The target is an anti-sigma factor antagonist from Mycobacterium: MNADVAQPFTTRLSLSSQLVSELSDAQSRLRAVAQRSDVAVVVHAGGEVDAFNVDIWRRLISEAANAARSPGTFVVDVNSLSFMSCCAFGVLADEARRCDERRIVMRLVSAEPRVKRFVEACGFDGLLPIHLTAGAALAC

The starting design is a 63-residue minibinder: MSKREIRRAVFREYARGFIRQIIERSDMSDDEIVELAAGQKQFEQYRDDLIEIAESVIAELRA

Co-folded model of the target and the binder:
Amino acid sequence: MNADVAQPFTTRLSLSSQLVSELSDAQSRLRAVAQRSDVAVVVHAGGEVDAFNVDIWRRLISEAANAARSPGTFVVDVNSLSFMSCCAFGVLADEARRCDERRIVMRLVSAEPRVKRFVEACGFDGLLPIHLTAGAALAC
Amino acid sequence: MSKREIRRAVFREYARGFIRQIIERSDMSDDEIVELAAGQKQFEQYRDDLIEIAESVIAELRA
Repeated sequence: MNADVAQPFTTRLSLSSQLVSELSDAQSRLRAVAQRSDVAVVVHAGGEVDAFNVDIWRRLISEAANAARSPGTFVVDVNSLSFMSCCAFGVLADEARRCDERRIVMRLVSAEPRVKRFVEACGFDGLLPIHLTAGAALAC
Repeated sequence: MSKREIRRAVFREYARGFIRQIIERSDMSDDEIVELAAGQKQFEQYRDDLIEIAESVIAELRA
């Protein structure tokens, strides 16, 4: 962060106790931190998302999106995920539709070209714009 | 190759990897794998592709 520029205050987003417990279990293979400001919620995800833990992913994305204020921005940064199955993208697409109805712009952060190609192939790119970094996604 | 055909090919590449991972990491039966593929509601436009790919990968790996 540039110390010479005033930044909005951010706080750690309080997730449900069930979700915190699931994310603390290494067998879930999913890590996440979520932060909130007056204008945005940001999730930084690490590990993997596949058919075996997609329910944890769904709860994470839903809880974080529900914490976003309308109007506002919800950013999901997947640059630290080593794998995302197609079902993981389906969860993001469903939430993007709900965010759009709430006047919340949902943005995906990924530098992996295969992620961008898949999102476009499925027709999700209109409601789920992709940025290379969380900073770029928040500066919009 | 049309834009629609290109998009379908990209989807099918991901779907094959998804199914192969499930077979390699789980003890799901063939019927359970096909049911999982058919249940991907977010990809309804590619539901037939997902089912076909599940059956194809099963045949390839269990033959």

The binder's first helix lies across the target, from a largely hydrophobic patch around Phe118, Ala121 and Cys122, past Cys86, to loops bearing Glu48, Asp50 and Phe52. A binder loop that includes Gln42, Phe43 and Tyr46 settles alongside it. All structures and binding changes described here are computational predictions, not laboratory observations.

## Design 1: F18V

The binder's Phe18, in the first helix, rests against the target's Ser85 and Cys86. Carrying F18V, the binder probably binds more weakly than the starting design. No reliable pose emerges, but valine may be too short to fill the ring's place.

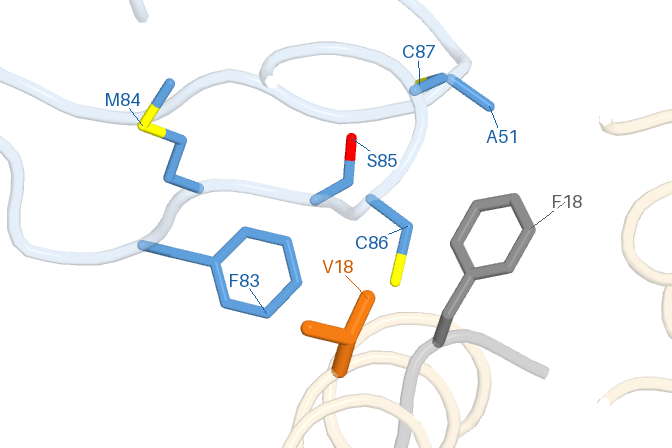
F18V near the target's Ser85 and Cys86, with the old side chain gray, the new one orange and target residues blue. Dashes in these pictures mark polar contacts in a single prediction; the text goes by what most predictions agree on, which may be fewer bonds.

## Design 2: F11I

Two turns earlier, the binder's Phe11 meets the target's Phe118 and Cys122. The computed result for F11I is weaker binding than the start. Its contacts are uncertain, though a branched side chain plausibly matches the target's ring less well than another aromatic does.

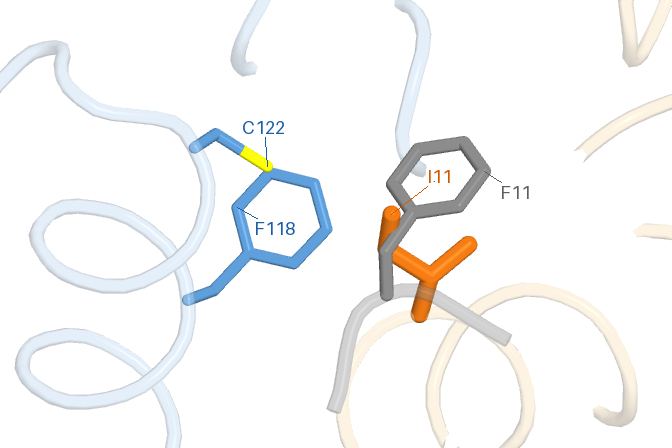
F11I beside the target's Phe118 and Cys122.

## Design 3: Y46R

In the binder's loop, Tyr46 hydrogen-bonds to the backbone of the target's Ala121. With Y46R installed, the binder is expected to be inferior to the start. The complex cannot be placed with confidence. Arginine can also donate hydrogen bonds, but its charge may be unwelcome beside this nonpolar patch.

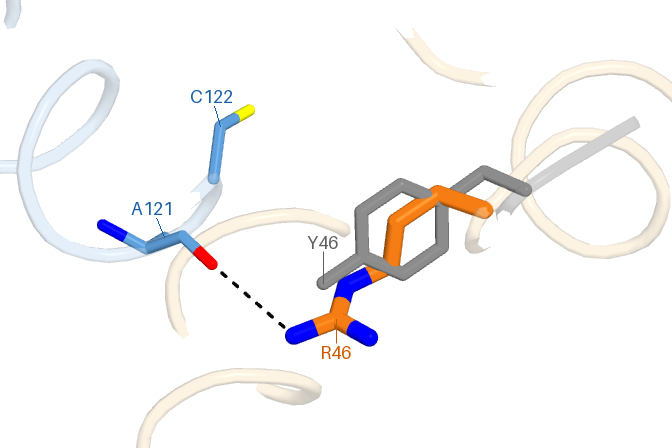
Y46R near the target's Ala121 and Cys122.

## Design 4: Y14F

Tyr14, in the binder's first helix, touches the target's Phe89, Arg114 and Phe118 and hydrogen-bonds to the Arg114 backbone. Here is the prediction for Y14F: binding is sharply up.

Phe14 stays against Arg114 and Phe118, while the hydrogen bond and the Phe89 contact go, as does the binder's Phe18 contact with the target's Ser85. Burying a hydroxyl means stripping away its water, and perhaps the bond never repaid that cost. This becomes the best design so far, and Y14F carries forward.

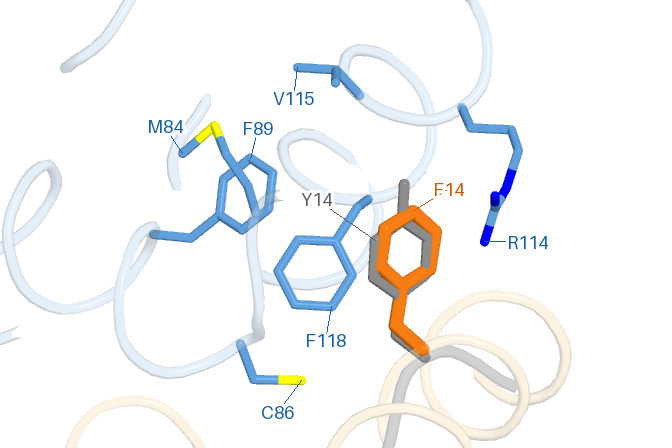
Y14F among the target's Phe89, Arg114 and Phe118.

## Design 5: F18Q and Q21R

The binder's Phe18 now lies on the target's Cys86 and Cys87. One turn along, Gln21 hydrogen-bonds to the target's Asp50 and touches its Phe83. With F18Q and Q21R, the modelled complex seems far more loosely bound than the best design so far. There is no dependable structure, and this pair alone cannot show which mutation is responsible.

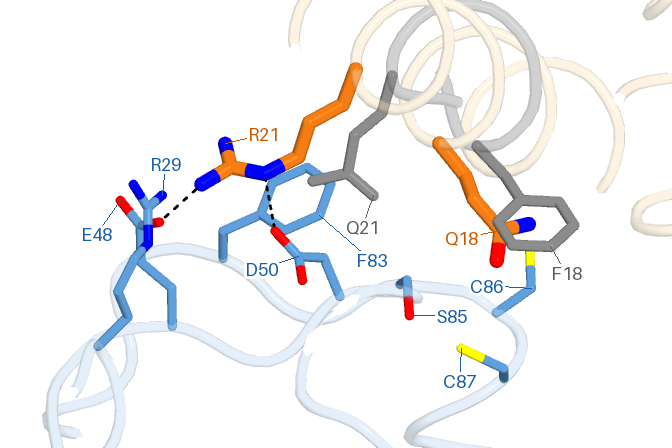
F18Q and Q21R near the target's Asp50, Phe83, Cys86 and Cys87.

## Design 6: F18Q

Here F18Q comes alone, replacing the ring on the target's cysteines with an amide. Against the target, this variant is predicted to perform far worse than the best design so far. Although its pose is unresolved, F18Q is enough to account for the previous loss, probably because a polar group covers this surface poorly.

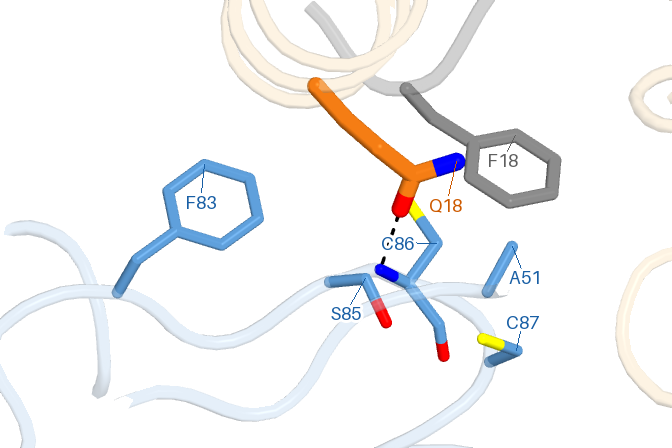
F18Q beside the target's Cys86 and Cys87.

## Design 7: R25N

At the end of the binder's first helix, Arg25 forms salt bridges with the target's Glu48 and Asp50 and leans on its Phe52, close to its like-charged Arg29. Carrying R25N, the binder is probably much weaker than the best design so far. No clear pose results, but short, neutral asparagine presumably gives up both reach and charge pairing.

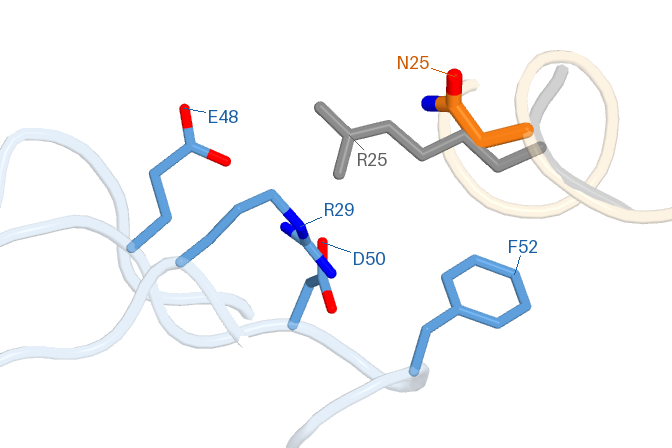
R25N laid onto the earlier design's pose, near the target's Glu48, Asp50 and Phe52.

## Design 8: F18G

F18G removes the binder side chain covering the target's Cys86 and Cys87. Computed binding is much weaker than for the best design so far, with no trustworthy pose. Glycine likely leaves that surface bare and may also loosen the helix.

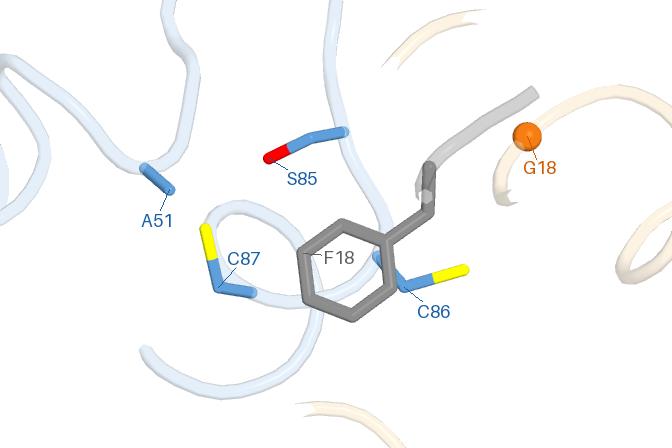
F18G near the target's Ser85, Cys86 and Cys87.

## Design 9: F14W

The binder's Phe14 sits against the target's Arg114 and Phe118. With F14W installed, the binder is expected to be far inferior to the best design so far. The new contacts are unknown, but tryptophan's double ring may be too bulky for the space.

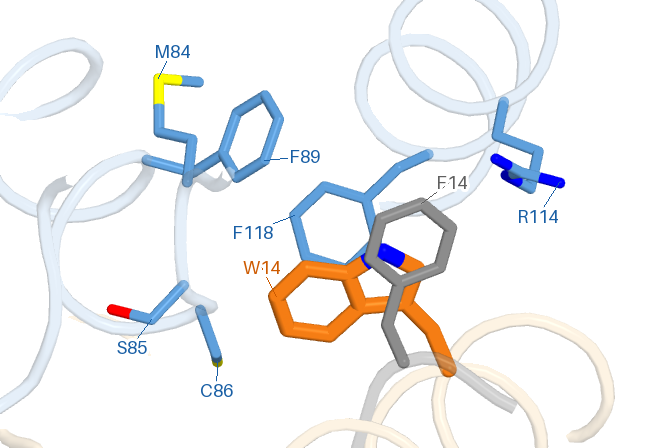
F14W among the target's Phe89, Arg114 and Phe118.

## Design 10: R7I and V10Y

Early in the binder's first helix, Arg7 touches the target's Ala121, and Val10 touches its Arg117 and Ala121. The prediction for R7I with V10Y is that binding is steeply down from the best design so far. Tyrosine might crowd a spot that suits valine, but the pose is uncertain and neither mutation is tested alone.

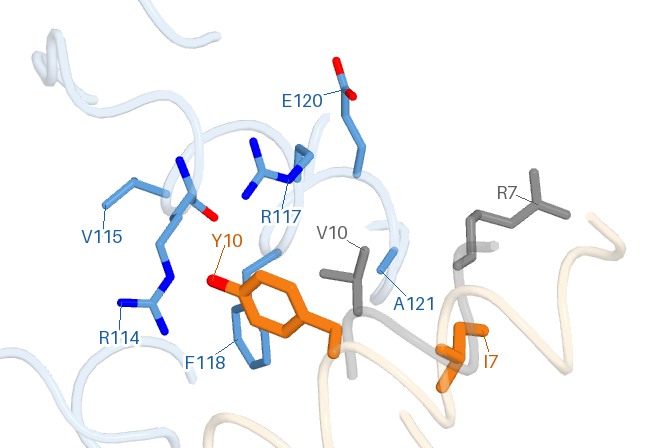
R7I and V10Y laid onto the earlier design's pose, near the target's Arg117 and Ala121.

## Design 11: Q42K

Gln42, in the binder's loop, nestles against the target's Gly90 and Asp94 and hydrogen-bonds to its Asp94 and Arg97. With Q42K, the modelled complex seems much more loosely bound than the best design so far. Its geometry is unsettled. An amide can both donate and accept hydrogen bonds, whereas lysine only donates and may be repelled by Arg97.

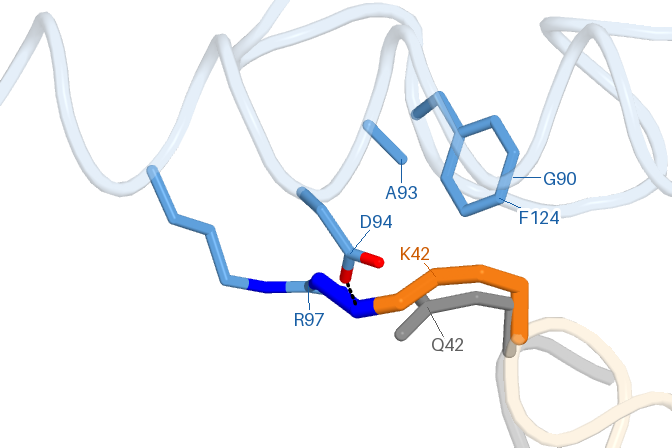
Q42K near the target's Gly90, Asp94 and Arg97.

## Design 12: Q21R

Q21R now comes alone, replacing the binder glutamine that contacts the target's Asp50 and Phe83. This variant is predicted to perform better against the target than the best design so far.

Arg21 keeps both neighbors and forms salt bridges with the target's Glu48 and Asp50, which likely outweigh repulsion from its Arg29. Elsewhere, the binder's Val10, Phe14 and Phe18 pick up the target's Phe118, Phe89 and Ser85, respectively. Q21R carries forward with Y14F.

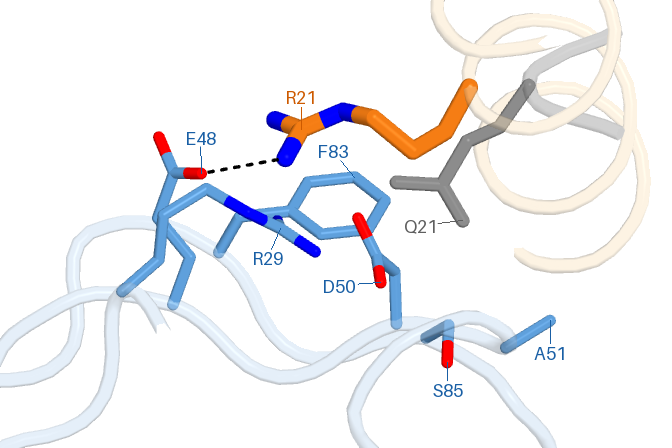
Q21R near the target's Arg29, Glu48, Asp50 and Phe83.

## Design 13: F18H

The binder's Phe18 now spans the target's Ser85, Cys86 and Cys87. Carrying F18H, the binder is probably far weaker than the best design so far. His18 touches the same residues, and the binder's Gln40 gains contact with Cys87, so the contacts do not explain the drop. Histidine's greater polarity may be the cause.

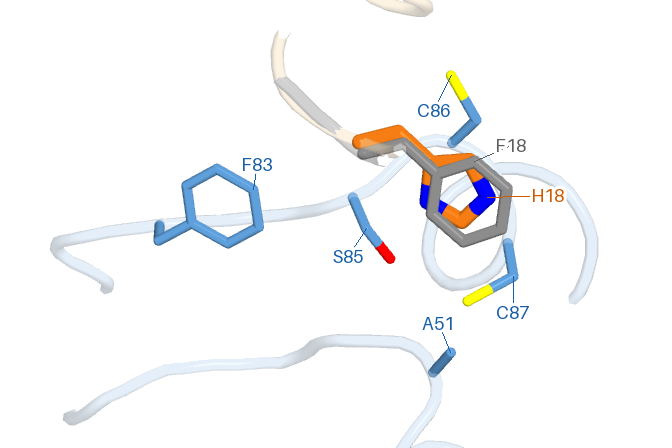
F18H beside the target's Ser85, Cys86 and Cys87.

## Design 14: A37L

Ala37, in the binder's second helix, makes no lasting contact with the target. For A37L, computed binding falls far below the best design so far. With no reliable pose, contacts offer no explanation, though leucine could disturb the binder's own packing.

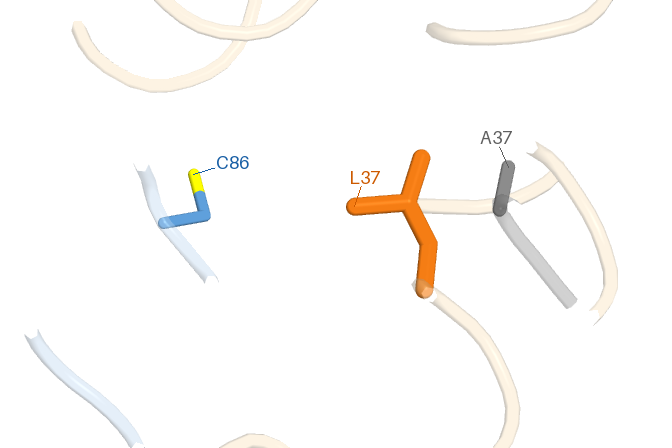
A37L with the target's Cys86.

## Design 15: F14L and Q40V

The binder's Phe14 contacts the target's Phe89, Arg114 and Phe118, while Gln40 in the binder's loop only grazes the target's Cys87. With F14L and Q40V installed, the binder is expected to be far inferior to the best design so far. Losing the ring is a plausible cause, but the structure is uncertain and the two effects cannot be separated.

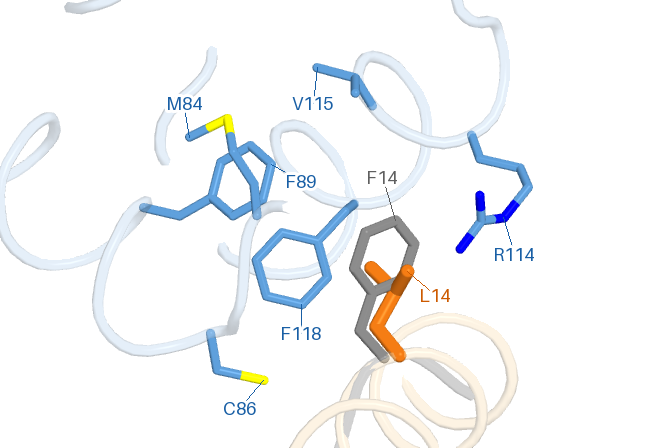
F14L laid onto the earlier design's pose, among the target's Phe89, Arg114 and Phe118.

## Design 16: R25I

The binder's Arg25 pairs with the target's Glu48 and Asp50 and lies against its Arg29 and Phe52. Here is the prediction for R25I: binding is sharply down from the best design so far. No convincing pose appears. Like asparagine, isoleucine is shorter and uncharged, suggesting that arginine's length or charge matters here.

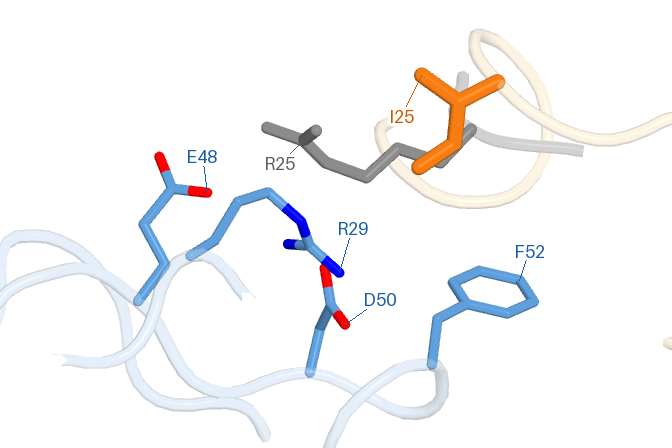
R25I laid onto the earlier design's pose, near the target's Arg29, Glu48, Asp50 and Phe52.

## Design 17: R21N and S56E

The binder's Arg21 bridges to the target's Glu48 and Asp50 and touches its Phe83. Ser56, in the binder's third helix, has no consistent target contact. With R21N and S56E, the modelled complex seems more tightly bound than the best design so far.

Asn21 still rests on Asp50 and Phe83, without the salt bridges, and Glu56 finds no steady partner on the target. The binder also loses Arg25's bridge to Glu48 and Phe14's contact with the target's Phe89. These losses do not explain the gain. Less repulsion near the target's Arg29 might help, but neither mutation can be credited alone. Both are kept.

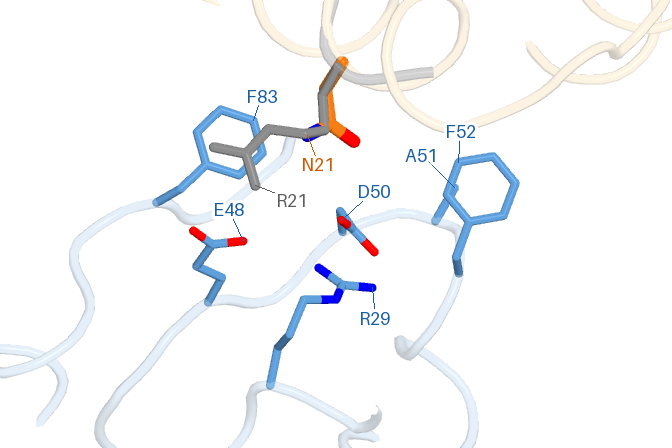
R21N near the target's Arg29, Glu48, Asp50 and Phe83.

## The final design

The best design overall carries Y14F, Q21N and S56E relative to the start, and is predicted to bind far better than the start does: MSKREIRRAVFREFARGFIRNIIERSDMSDDEIVELAAGQKQFEQYRDDLIEIAEEVIAELRA

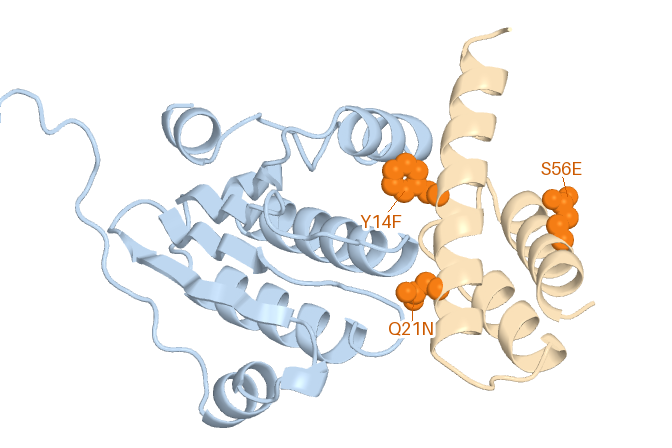
The final complex, with the target pale blue, the binder pale orange and side chains that differ from the start as orange spheres.

## What this target wants

The predictions favor a stripe of phenylalanines along the binder's first helix: Phe11 on the target's Phe118 and Cys122, Phe14 on its Arg114 and Phe118, and Phe18 on its Cys86 and Cys87. Size and polarity both seem to count. Phenylalanine is preferred to isoleucine at position 11, to tyrosine and tryptophan at 14, and to every smaller or more polar replacement tried at 18.

Near the target's Asp50, the predictions favor a long, positive arginine at binder position 25. Position 21 is more flexible, with arginine preferred to glutamine, and asparagine better still when accompanied by Glu56.

In the binder's loop, they favor hydrogen-bonding Gln42 and Tyr46 over the positively charged replacements tried, while the untested Phe43 lies against the target's hydrophobic patch. Added bulk looks best avoided at binder position 37, and possibly at 10, where tyrosine is tried only alongside R7I.